Design review of a nanobody against a pyridoxamine 5'-phosphate oxidase N-terminal domain-containing protein

The starting design was a 118-residue nanobody that sat across several strands of its target, a pyridoxamine 5'-phosphate oxidase N-terminal domain-containing protein, and reached the adjoining loops and helices. Every structure here was predicted and every binding outcome inferred from those models, with nothing measured.

Target sequence: MLEGKNFVYLATVNPDGTPQVTPTWVDTDGKFVLVNTAIGRVKHRNVKKNPNVALAITDQNNPYNLVVIRGKVVDQLTGRVADEHIDKMAKKYRGLDKYPNRSPGEQRVILKIEPTRVISR

Starting nanobody: EVQLVESGGGLVQPGRSLTLSCAASGFTSNTFLPGWYRQAPGKQRELVAAILLQRIFYADSVKGRFTISRDNAKNSIYLQMNSLRPEDTALYYCARIYYRYRRVRFVWGQGTQVTVSS

Residues are numbered sequentially along each chain, not by an antibody scheme. In the binder's CDR2, Leu52, Leu53 and Phe57 covered a patch that included target Val33, Pro115 and Val118, and Arg55 formed a salt bridge with target Glu114. In CDR3, Tyr99 lay against target Lys92 and Tyr93, and Phe106 against target Asp59, Asn65 and Val67. CDR1 and the framework added further contacts. Each step was compared with the reference, meaning the best design up to that point.

The first step changed binder phenylalanine 57 to histidine and phenylalanine 106 to glutamate, and was predicted to weaken binding greatly. The rings had covered target Pro115 through Val118 and the area around Val67, respectively. The variant could not be placed reliably, so its contacts were unknown. Making both hydrophobic anchors polar was a plausible cause, though their effects could not be separated. Neither change was kept.

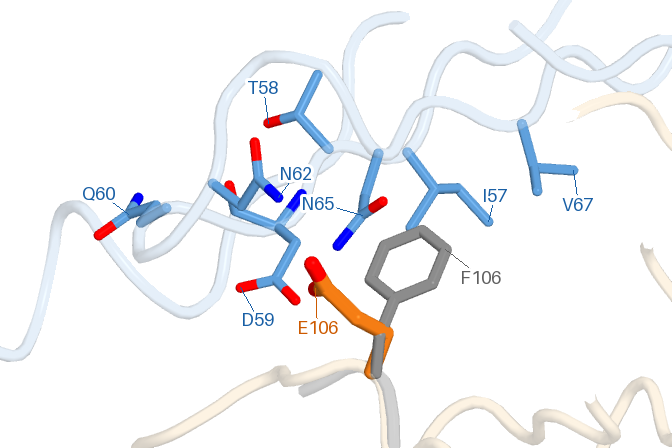
Phenylalanine 106 to glutamate, overlaid on the earlier pose near target Asp59, Asn65 and Val67, with the old side chain gray, the new one orange and target residues blue. Throughout, dashed lines are the polar contacts of just the one model drawn; the discussion ignores those that don't recur across predictions.

Changing binder tyrosine 101 to tryptophan was predicted to be neutral. In CDR3, the tyrosine had touched target Arg94 and Gly95, whereas the larger ring met only Gly95. The starting design remained the reference.

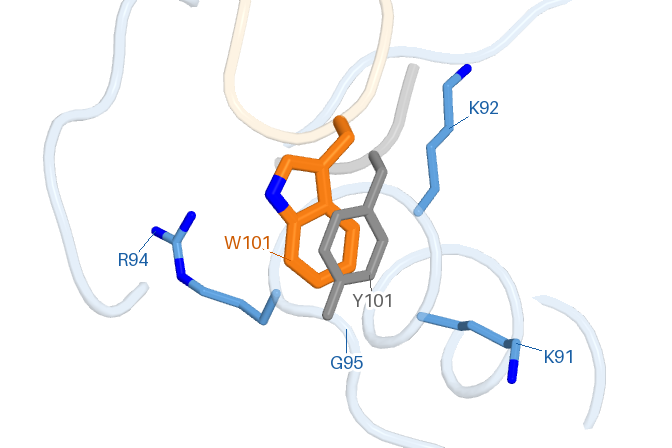
Tyrosine 101 to tryptophan, beside target Lys92, Arg94 and Gly95.

Binder tyrosine 101 to leucine left predicted binding about the same and was set aside. A hydrogen bond between its backbone and that of target Lys92 replaced the ring's contacts, suggesting that an aromatic group was dispensable here.

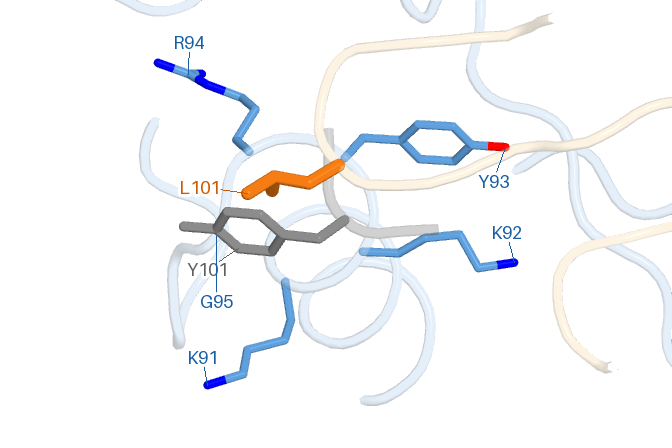
Tyrosine 101 to leucine, with target Lys91 through Gly95.

Changing leucine 52 to valine and glutamine 54 to arginine in CDR2 gave a predicted gain. The shorter valine kept target Pro115 and Val118 but gave up Val33 and Ile69. Arginine lay along target Lys31, where glutamine had only grazed Gly30. Framework Tyr37 and Arg45 also gained hydrogen bonds to target Ser120 and the Arg121 backbone, respectively, so the binder may have settled differently. Neither change could be credited alone, and both entered the reference.

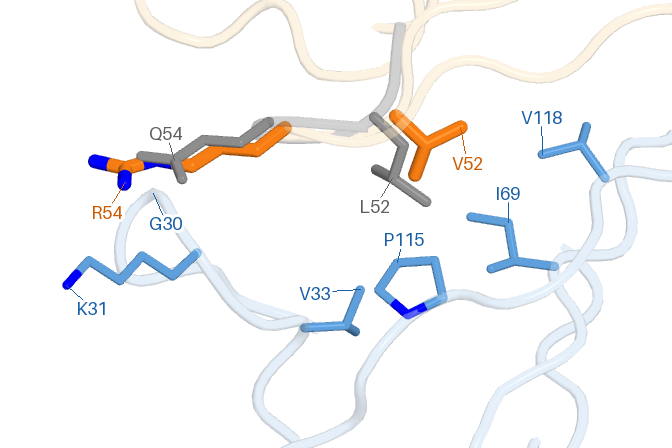
Leucine 52 to valine and glutamine 54 to arginine, among target Lys31, Val33, Pro115 and Val118.

With binder arginine 55 changed to leucine, the design was predicted to bind more weakly. Leucine touched target Pro115 but could supply neither the hydrogen bond to its backbone nor the salt bridge to target Glu114. Losing these polar links probably explained the cost, and arginine stayed.

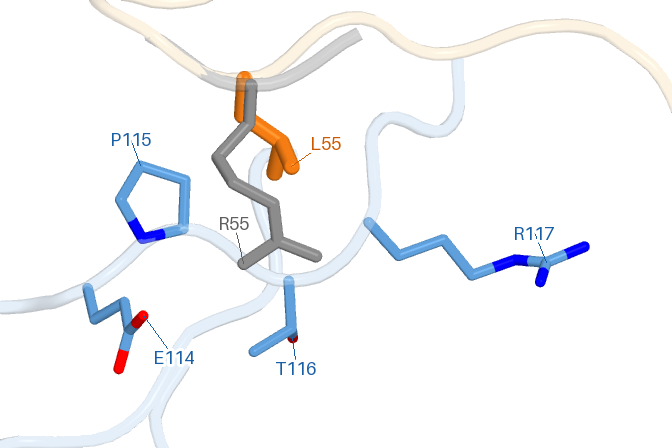
Arginine 55 to leucine, near target Glu114 and Pro115.

Tyrosine 99 to isoleucine in CDR3 made no clear difference to predicted binding. Isoleucine still rested against target Lys92 and Tyr93. The tyrosine's hydrogen bond to the Lys92 backbone disappeared, while binder Arg102 gained one there, perhaps in compensation. The reference kept tyrosine.

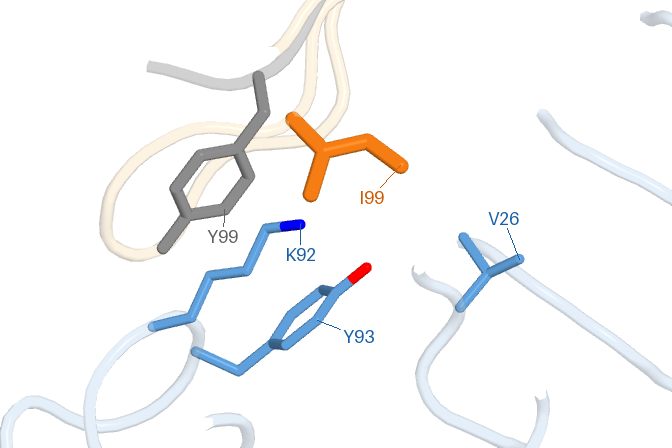
Tyrosine 99 to isoleucine, with target Val26, Lys92 and Tyr93.

Changing arginine 103 to glycine in CDR3 was predicted to strengthen binding and was carried forward. Arginine had hydrogen-bonded to target Gln60 and the Gly4 backbone; glycine instead made a backbone hydrogen bond with target Asn6. Binder Val104 gained a backbone bond with target Lys5, and binder Ile97 met target Ile57. Glycine's flexibility, or the removal of a positive charge near Lys5, may have let the loop fit better.

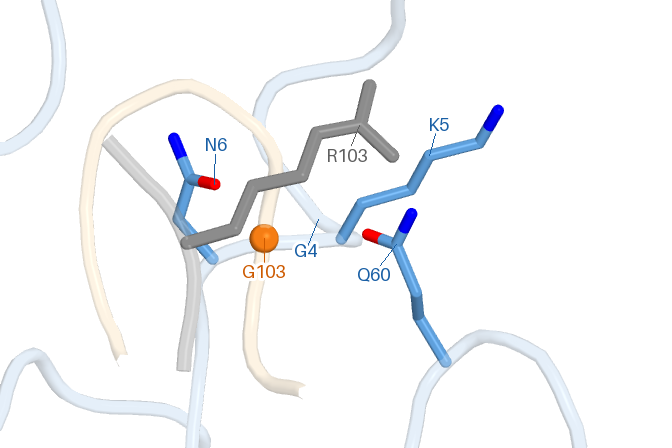
Arginine 103 to glycine, beside target Gly4, Lys5, Asn6 and Gln60.

The next step combined phenylalanine 32 to leucine in CDR1 with arginine 100 to glycine in CDR3, and was predicted to be beneficial. Binder position 32 traded contact with target Thr28 for Ile69, while position 100 only brushed the target before and after. Binder Asn30 and Tyr99 gained hydrogen bonds to target Lys92 and Asp27, respectively. Reduced bulk may have let the loops shift, but the individual effects were unresolved. Both changes were kept.

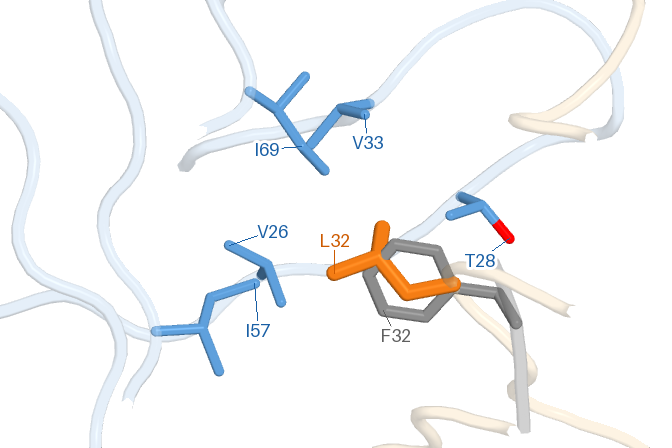
Phenylalanine 32 to leucine, among target Thr28, Ile57 and Ile69.

On this reference, binder tyrosine 99 to isoleucine was tried again and brought a predicted gain. The tyrosine had by now reached target Val26, Asp27 and Thr28, hydrogen-bonding to the latter two. Isoleucine gave up those bonds but stayed against target Val26, Asp27 and Lys92, and binder Arg102 gained a backbone bond with Lys92. Since the same change had earlier been neutral, the compact side chain seemed to help only in its altered surroundings. It joined the reference.

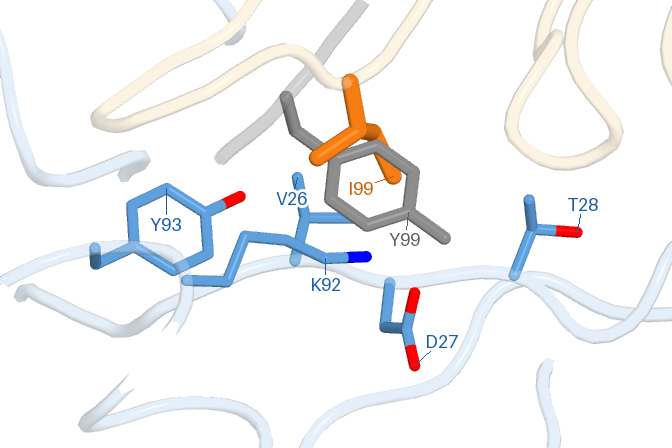
Tyrosine 99 to isoleucine, with target Val26, Asp27, Thr28 and Lys92.

Binder valine 52 to methionine together with phenylalanine 106 to tyrosine produced a large predicted loss. Methionine added contact with target Ile69, and tyrosine hydrogen-bonded to the backbones of target Ile57 and Val67, although binder Arg102 lost contact with target Tyr93 and binder Gly103 its bond to target Gln60. These contacts did not readily explain so large a drop. Crowding by either larger side chain was possible, and both changes were discarded.

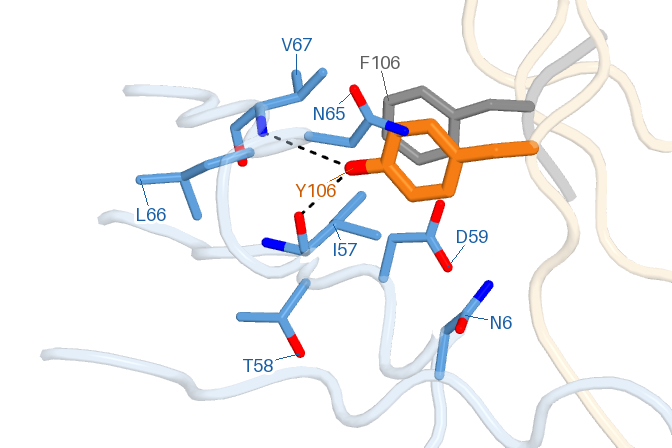
Phenylalanine 106 to tyrosine, near target Ile57, Asp59, Asn65 and Val67.

After proline 34 was changed to alanine in CDR1, the design was predicted to bind more tightly and became the reference. Neither residue made lasting contact with the target. Binder Phe106 gained contact with target Ile57, while binder residues 103 to 105 let go of target Gln60. The benefit was presumably indirect, perhaps from relieving proline's constraint on the backbone.

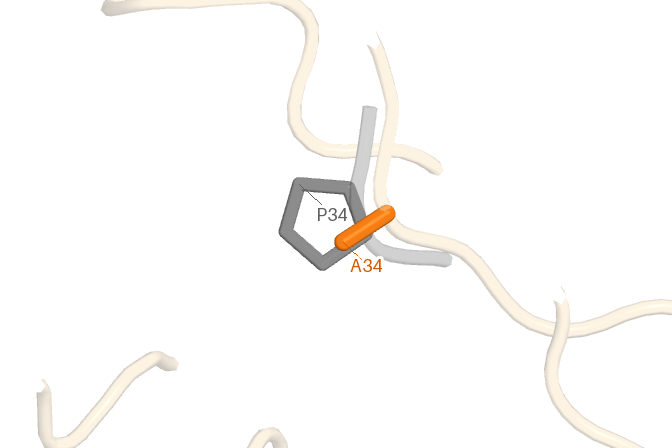
Proline 34 to alanine, with no target residue near enough to show.

Changing binder arginine 102 to methionine was predicted to be neutral, so arginine remained. Methionine preserved the backbone bond with target Lys92 and the contact with Tyr93, and also touched target Arg94. This CDR3 position appeared to work mainly through its backbone.

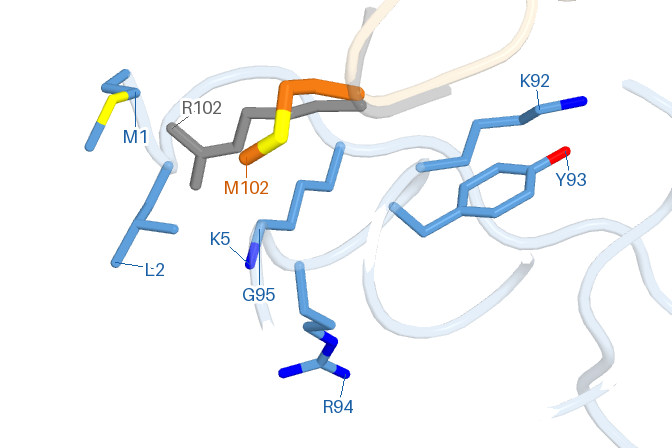
Arginine 102 to methionine, beside target Lys92, Tyr93 and Arg94.

Pairing binder isoleucine 99 to leucine with arginine 102 to glycine left predicted binding essentially unchanged. Leucine held target Val26 and Asp27 but lost Lys92 and Tyr93. Glycine lost target Tyr93 yet kept the backbone bond with Lys92, again suggesting that the side chain at 102 mattered little. The pair was not adopted.

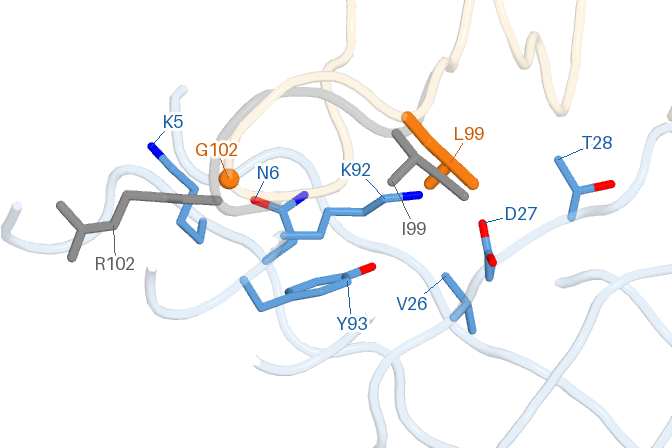
Isoleucine 99 to leucine and arginine 102 to glycine, with target Val26, Asp27, Lys92 and Tyr93.

Changing binder leucine 53 to histidine and phenylalanine 106 to glutamine was predicted to be strongly deleterious. Histidine gained a hydrogen bond to target Thr28 but lost Val33 and Pro115. Glutamine bonded to the backbones of target Ile57 and Asn65, giving up the ring's nonpolar contact with Ile57 and Val67. The new bonds apparently could not repay the lost hydrophobic burial, though either change might have dominated. The reference stood.

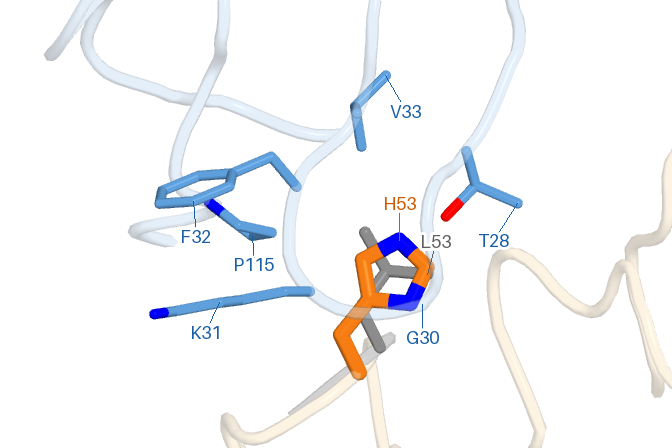
Leucine 53 to histidine, among target Thr28, Lys31, Val33 and Pro115.

Binder arginine 55 to glutamine had no clear effect on predicted binding and was not kept. Glutamine replaced the salt bridge to target Glu114 with a hydrogen bond and leaned against Pro115. Set beside the leucine result, this suggested that a polar partner for Glu114 mattered more than a positive charge.

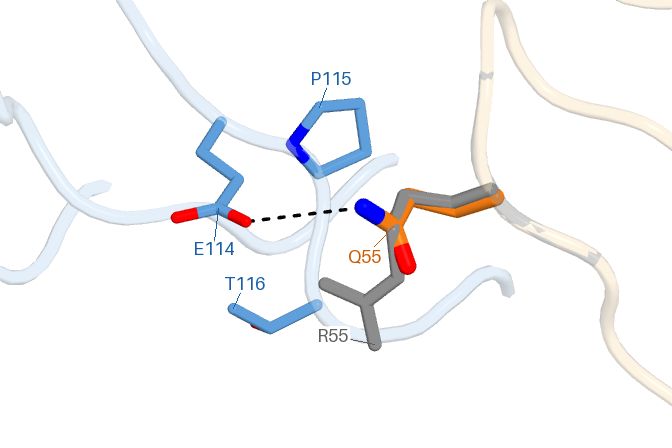
Arginine 55 to glutamine, near target Glu114, Pro115 and Thr116.

Changing binder phenylalanine 106 to proline was predicted to weaken binding. Proline touched target Asn6 and Asp59 but no longer reached the strand residues Ile57, Thr58 and Val67, and some framework contacts with the target's C-terminus were lost. This isolated change supported a role for the phenyl ring, although proline's restricted backbone may also have contributed. Phenylalanine stayed.

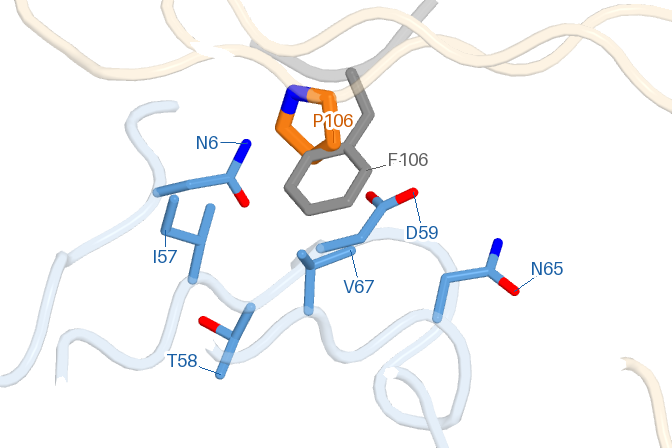
Phenylalanine 106 to proline, with target Asn6, Ile57, Asp59 and Val67.

The best design overall was the reference established by proline 34 to alanine. It differed from the start in carrying Leu32, Ala34, Val52, Arg54, Ile99, Gly100 and Gly103, and was predicted to bind far more tightly, with a confidently modelled interface.

Final nanobody: EVQLVESGGGLVQPGRSLTLSCAASGFTSNTLLAGWYRQAPGKQRELVAAIVLRRIFYADSVKGRFTISRDNAKNSIYLQMNSLRPEDTALYYCARIYIGYRGVRFVWGQGTQVTVSS

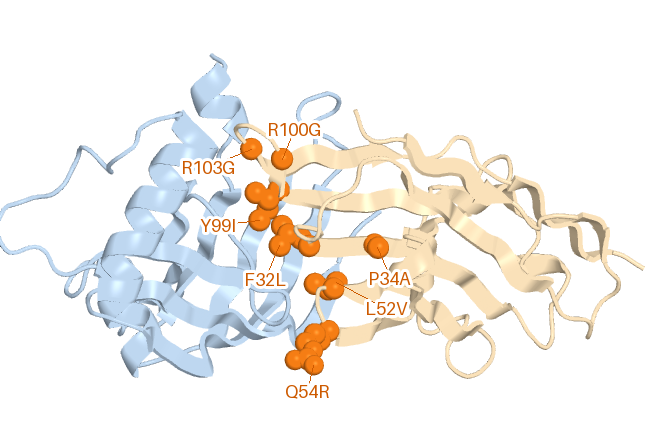
The final complex, with the target pale blue, the binder pale orange and side chains that differ from the start as orange spheres.

Overall, the predictions favored hydrophobic cover of the target's strands: binder Phe106 over target Ile57 and Val67, and binder Val52, Leu53 and Phe57 over the patch formed by target Val33, Pro115 and Val118. Of these binder positions, only 106 was changed alone. They also favored a hydrogen-bond donor, arginine or glutamine, at binder position 55 facing target Glu114. In the binder's loops they preferred alanine at 34, glycine at 103, Leu32 and Gly100 as a pair and, in that later setting, an aliphatic side chain at 99, while positions 101 and 102 tolerated varied side chains. They disfavored leucine at 55, proline at 106, and paired changes that made the hydrophobic anchors larger or more polar, even when those added hydrogen bonds.